# Antibody Fv variants against a Sphingomonadales DUF3572 family protein

Target, a DUF3572 family protein from Sphingomonadales: MTIPIRESSGPEAKTVALMALSWVLQDEDRAQRLLSLTGLEPDHLRHALGDPAVLASILDFLANHERDLLSASEALDLSPDIIVAARNRLAPPPDEM

Starting antibody Fv: VH: QVQLQESGPGLVKPSETLSLTCTVSGFSVSSHLWHWVRQAPGKGLEWLGVIGALGFTNYNTPFTSRLTISVDTSKNQFSLKLSSVTAADTAVYYCARQRGTYFDHWGQGTLVTVSS VL: EIVLTQSPDFQSVTPKEKVTITCRASQSVEKFLHWYQQKPDQSPKLLINHASTLASGIPSRFSGSGSGTDFTLTINSLEAEDAATYYCQQGGSVPLTFGQGTKLEIK

The site combines a helical face of the target, which includes Leu18, Leu21, Leu45 and Leu49, with loops around Gly10 and Asp77. In the starting design, CDR-H1 and CDR-H2 lie against the helices, CDR-H3 reaches Leu76 and Asp77, and the light chain meets the stretch from Ser9 to Glu12.

Binder residues carry the prefix H: (heavy chain) or L: (light chain), and target residues carry none. Numbering is sequential along each chain and follows no antibody scheme. None of these antibodies has been made or assayed, so all structures and binding effects are predictions.

## CDR-H2 and the helical face

The first mutant combines H:S30T, H:A53I and H:L54F, and it ranks far better than the starting design. H:Ala53 rests against Leu21 and Ser22, whereas H:Ile53 spans Leu21 and Leu25. H:Phe54 keeps the leucine's contacts with Leu45 and Arg46 and adds Leu25 and Leu49. H:Thr30, like the serine, only grazes Ser22, and elsewhere H:Tyr102 gains packing against Asp77. Fuller coverage of a leucine-rich surface is a likely explanation, although no swap is isolated. This mutant becomes the parent sequence.

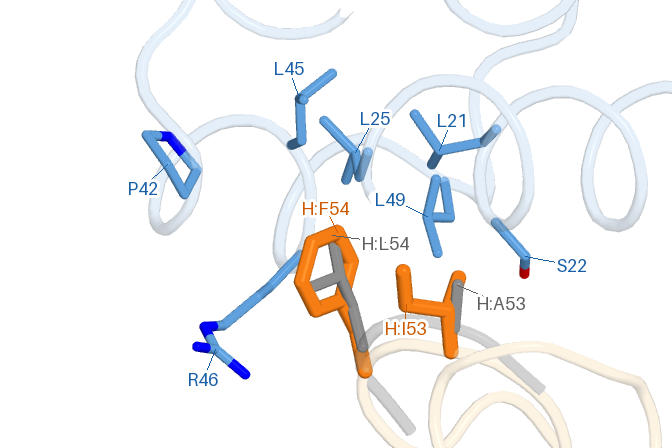
H:L54F and H:A53I beside Leu21, Leu25, Leu45, Arg46 and Leu49, with old side chains in gray, new ones in orange and target residues in blue. Only one of the repeated predictions is pictured each time, with dashes for its possible hydrogen bonds; the discussion ignores those that don't recur across predictions.

With H:S31H, H:F54Y and L:F32W, predicted binding is far weaker. In the parent sequence, the H:Ser31 backbone hydrogen-bonds to Gln26, H:Phe54 lies among the leucines, and L:Phe32 covers Gly10, Pro11 and Ile82. The mutant cannot be placed reliably on the target, so its contacts are unknown. All three side chains grow and might crowd the interface. The swaps are dropped.

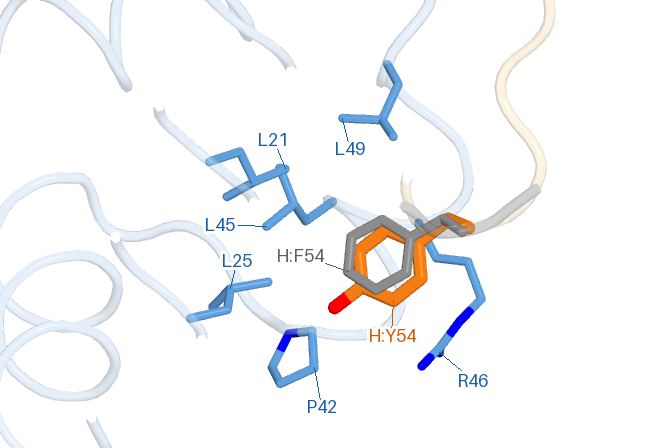
H:F54Y among Leu25, Leu45, Arg46 and Leu49.

The combination of H:I53Y, H:F56Y and H:R99F is strongly disfavored by the calculation and is discarded. It alters the residue lying on Leu21 and Leu25, the ring against Lys14 and Leu18, and an arginine that contacts Asp77 and hydrogen-bonds to the Glu74 backbone. No dependable pose emerges. Tyrosine may be too bulky to replace H:Ile53, and a phenyl ring cannot make the arginine's hydrogen bond, but the cause is unresolved.

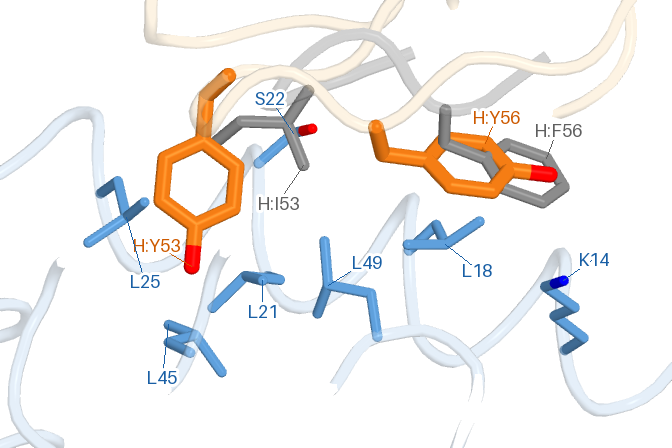
H:I53Y and H:F56Y near Lys14, Leu18, Leu21 and Leu25.

## CDR-L3 and the Gly10 loop

A mutant carrying H:F54L, L:E30S and L:G92L ranks about the same, and the parent sequence stands. H:Leu54 retains Leu45, Arg46 and Leu49 but no longer reaches Leu25. L:Ser30 only brushes Ser9 and lacks the glutamate's hydrogen bond to the Gly10 backbone. L:Leu92 settles against Gly10, where glycine makes little contact. These gains and losses may cancel.

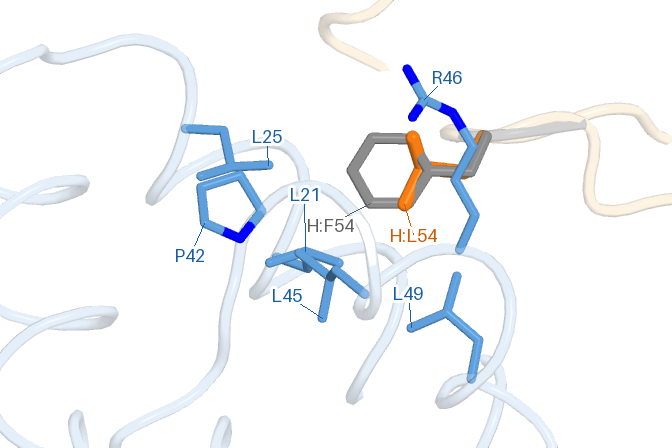
H:F54L facing Leu25, Leu45, Arg46 and Leu49.

When L:G92L is made alone, the modelled interface improves. L:Gly92 merely skims Gly10, Pro11 and Glu12, while leucine supplies a nonpolar side chain that lies against Gly10. The improvement comes despite the loss of the H:Ser31 backbone hydrogen bond to Gln26. It also suggests that H:F54L and L:E30S together carry a cost in the preceding mutant. L:Leu92 joins the parent sequence.

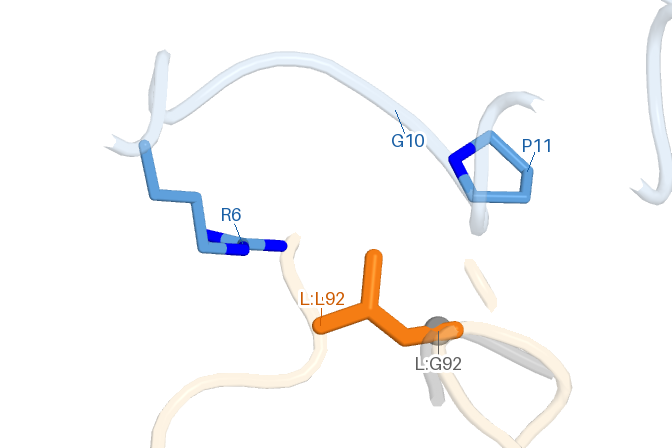
L:G92L beside Arg6, Gly10 and Pro11.

The single swap L:L92N ranks far worse, so leucine stays. Asparagine gives up the packing against Gly10 and makes only glancing contact from Gly10 to Glu12. Since the two side chains are similar in size, nonpolar character probably matters here: an amide is costly to remove from water unless it finds good partners.

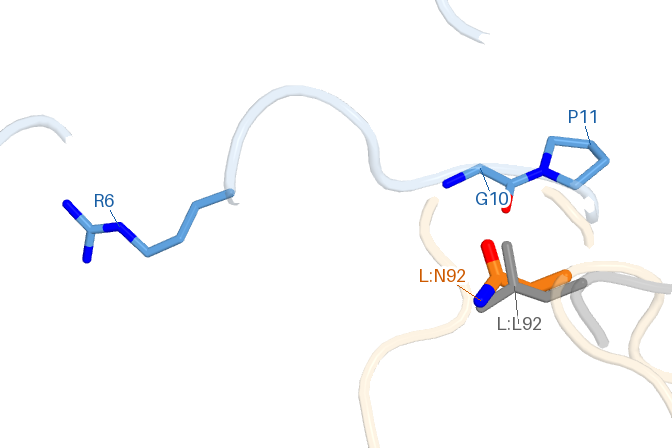
L:L92N next to Arg6, Gly10 and Pro11.

## CDR-L1 and the edges of the helical face

The modelled interface deteriorates sharply with H:T30D, H:F56Y and L:F32L, and none is kept. In the current parent sequence, H:Thr30 hydrogen-bonds to Gln26, H:Phe56 lies on Lys14 and Leu18, and L:Phe32 covers Gly10, Pro11 and Ile82. The mutant has no reliable placement, and the effects of the added charge, the added hydroxyl and the lost ring cannot be separated.

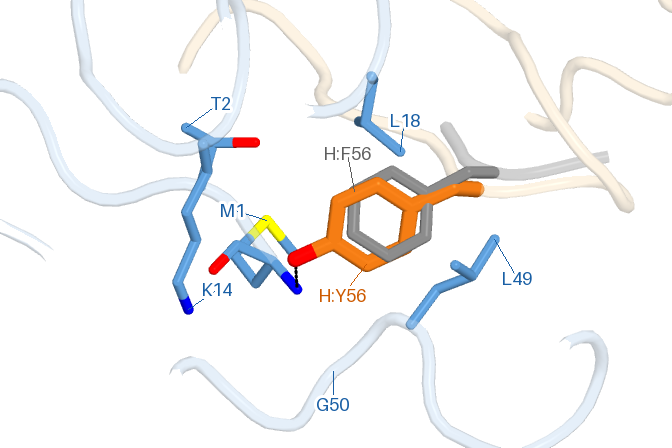
H:F56Y near Lys14, Leu18 and Leu49.

Together, H:F56V, L:E30L and L:S93Y leave predicted binding about unchanged. H:Val56 keeps Leu18 but loses Lys14, and L:Leu30 keeps Ser9 but loses the hydrogen bond to Gly10. L:Tyr93 reaches Ser8, whereas the serine has no consistent partner. Nearby, L:Leu92 gains Ser8 and Pro11 as L:Phe32 loses Gly10. New packing along the loop may offset the losses, and the parent sequence is retained.

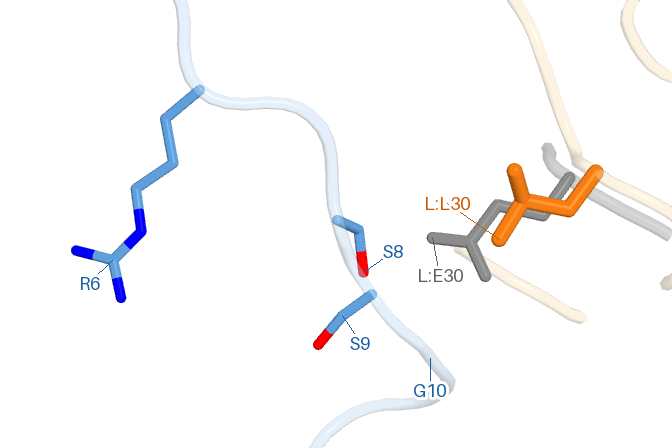
L:E30L alongside Arg6, Ser8, Ser9 and Gly10.

The set H:T30G, H:N58R and L:F32N is computed to be highly unfavorable and is not carried forward. It removes the hydroxyl that bonds to Gln26, adds a charge at a position with no lasting target contact, and replaces the ring over Gly10, Pro11 and Ile82 with a small amide. The calculation settles on no trustworthy pose. Loss of the ring is a plausible contributor, though it is not isolated here.

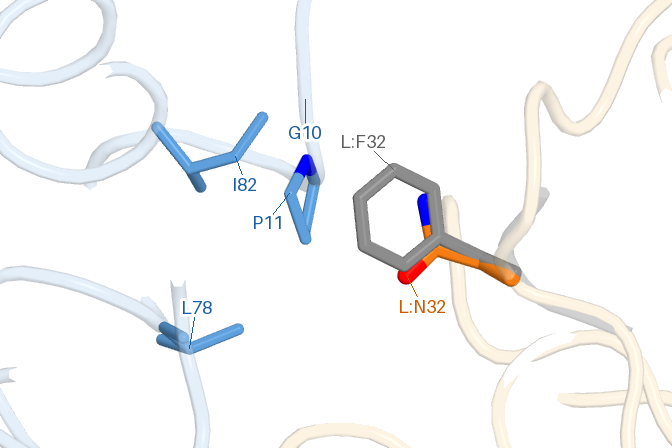
L:F32N laid onto the earlier design's pose, near Gly10, Pro11, Leu78 and Ile82.

## The Asp77 loop and the wider interface

On its own, H:R99I is computed to be roughly neutral, and arginine remains. H:Arg99 hydrogen-bonds to the Glu74 backbone and leans on Asp77, whereas isoleucine scarcely meets Ala75, Leu76 and Asp77. The contacts do not explain why this loss costs so little.

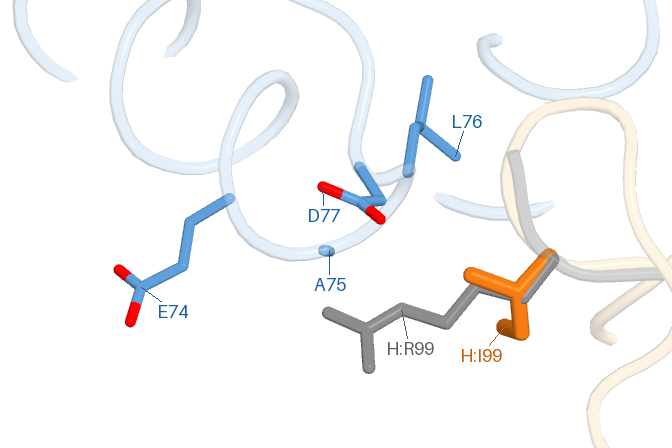
H:R99I opposite Glu74, Ala75, Leu76 and Asp77.

Predicted binding is weaker for the mutant with H:I53A, H:F56Y and L:E30S. H:Ala53 holds Leu21 but loses Leu25, and L:Ser30 holds Ser9 but loses the bond to Gly10. H:Tyr56 meets Lys14 and Leu18, as phenylalanine does. H:Ser31 regains its backbone bond to Gln26 and H:Phe54 picks up Leu21, apparently too little to compensate for the two shortened side chains. The parent sequence is unchanged.

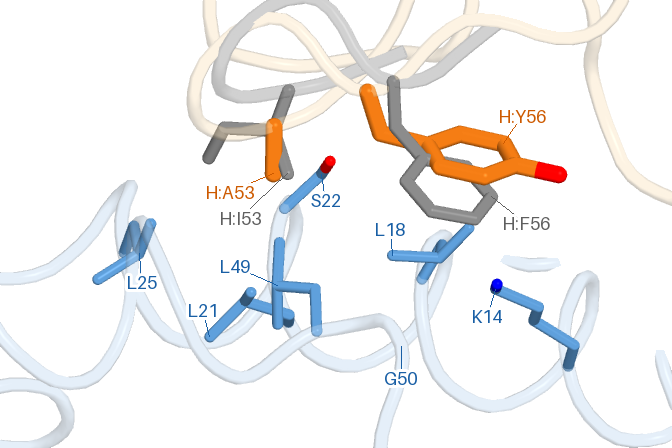
H:I53A and H:F56Y against Lys14, Leu18, Leu21 and Leu25.

The swap L:L92H is strongly disfavored by the calculation and is set aside. Histidine trades the leucine's packing against Gly10 for a hydrogen bond to that residue's backbone, and it also forms a main-chain bond with Glu12. Taken with the asparagine result, this suggests that nonpolar packing is worth more at this position than added polar contacts.

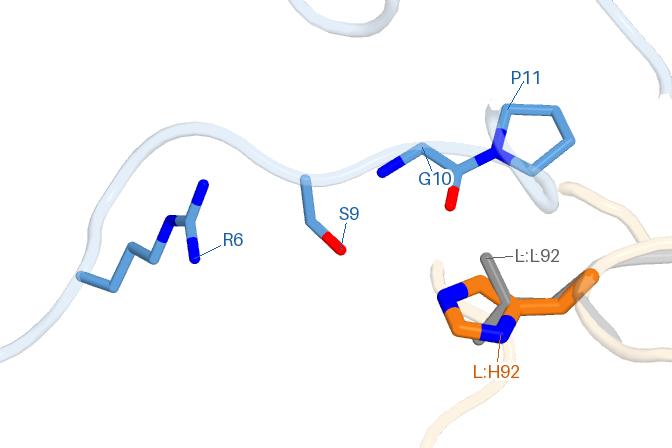
L:L92H beside Arg6, Ser9, Gly10 and Pro11.

A mutant with H:T30S, H:R99Q and L:V94T ranks better and becomes the parent sequence. H:Ser30 gives up the bond to Gln26 and lightly touches Ser22. H:Gln99 stays against Asp77 and hydrogen-bonds to the backbone of Ala75 in place of Glu74. Where L:Val94 only grazes Glu12, L:Thr94 packs against it and forms hydrogen bonds through both backbone and side chain. Threonine keeps valine's branched shape while offering a hydroxyl to an acidic partner, which may explain the gain, but the three swaps are assessed only together.

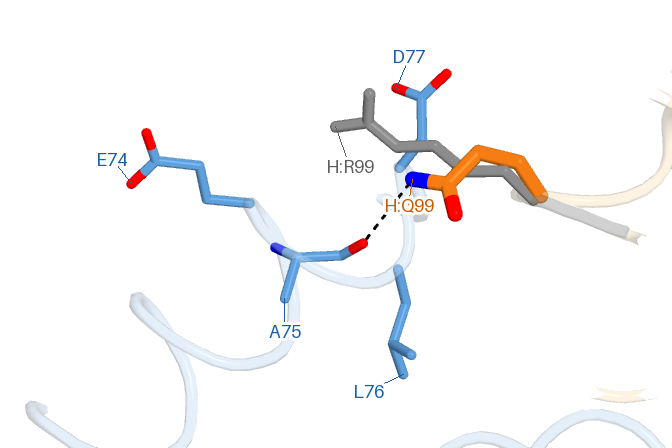
H:R99Q near Glu74, Ala75, Leu76 and Asp77.

With L:F32T alone, predicted binding is far weaker, and phenylalanine is retained. Its ring bridges Gly10 and Pro11 in the loop and Ile82 on a helix, while the threonine mutant yields no reliable pose. Aromatic rings stack well against proline, and a short polar side chain probably cannot cover this surface.

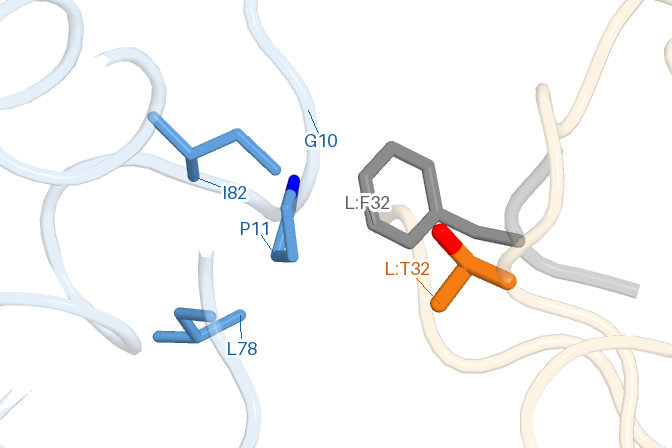
L:F32T facing Gly10, Pro11, Leu78 and Ile82.

The mutant combining H:I53T, H:Q99I and L:T94H ranks far worse and is not adopted. H:Thr53 keeps Leu21 and hydrogen-bonds to Ser22, but loses Leu25. H:Ile99 loses the bond to Ala75 and only brushes Leu76 and Asp77. L:His94 preserves the packing and backbone bond with Glu12, but not the side-chain bond. These losses probably outweigh both the Ser22 bond and a restored backbone bond from H:Ser31 to Gln26.

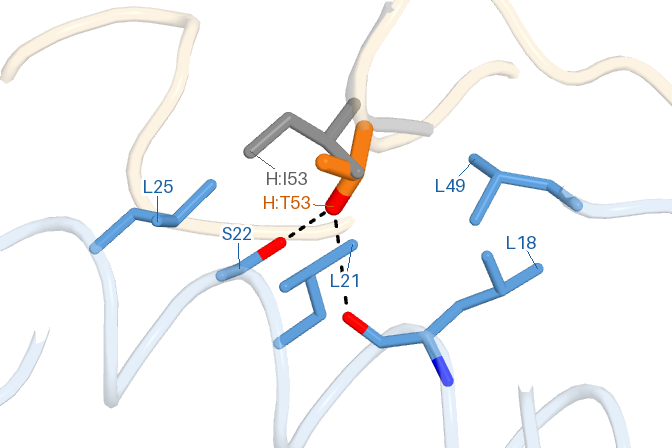
H:I53T among Leu18, Leu21, Ser22 and Leu25.

## The complete interface

The best design carries H:A53I, H:L54F, H:R99Q, L:G92L and L:V94T, with H:Ser30 as in the starting sequence. It ranks far better than the start, and its interface is predicted with confidence.

Final design: VH: QVQLQESGPGLVKPSETLSLTCTVSGFSVSSHLWHWVRQAPGKGLEWLGVIGIFGFTNYNTPFTSRLTISVDTSKNQFSLKLSSVTAADTAVYYCARQQGTYFDHWGQGTLVTVSS VL: EIVLTQSPDFQSVTPKEKVTITCRASQSVEKFLHWYQQKPDQSPKLLINHASTLASGIPSRFSGSGSGTDFTLTINSLEAEDAATYYCQQGLSTPLTFGQGTKLEIK

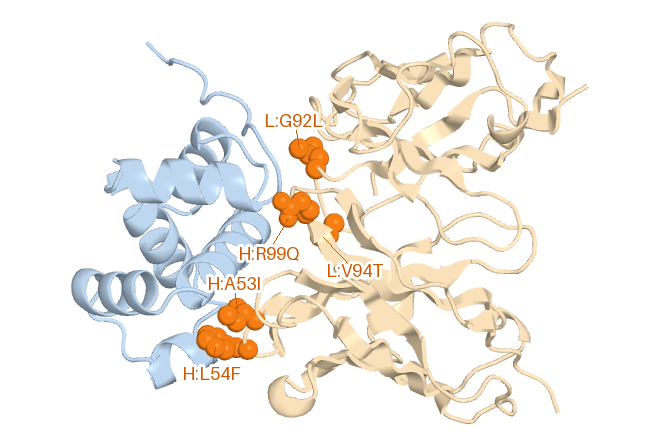
The whole final complex, with the target in pale blue, the binder in pale orange and side chains that differ from the start as orange spheres.

On the helical face, the predictions favor substantial nonpolar side chains: H:Ile53 and H:Phe54 together cover Leu21, Leu25, Leu45 and Leu49, flanked by H:Leu33 on Met19 and H:Phe56 on Leu18. At the Gly10 loop they favor aromatic L:Phe32 and aliphatic L:Leu92, the choices best supported by single swaps. Around these patches, the preferred design has hydrogen-bonding residues, with L:Glu30 at Gly10, L:Thr94 at Glu12, H:Tyr102 at Asp77 and the H:Gly100 backbone at Leu76. H:Gln99 bonds to Ala75, although its position appears more tolerant.

The predictions argue most directly against asparagine or histidine in place of L:Leu92 and against removing the L:Phe32 ring. Mutants that replace H:Ile53, or put tyrosine in place of H:Phe54 or H:Phe56, also rank worse, though always alongside other swaps. Overall, the calculation favors hydrogen bonds that leave the nonpolar packing intact.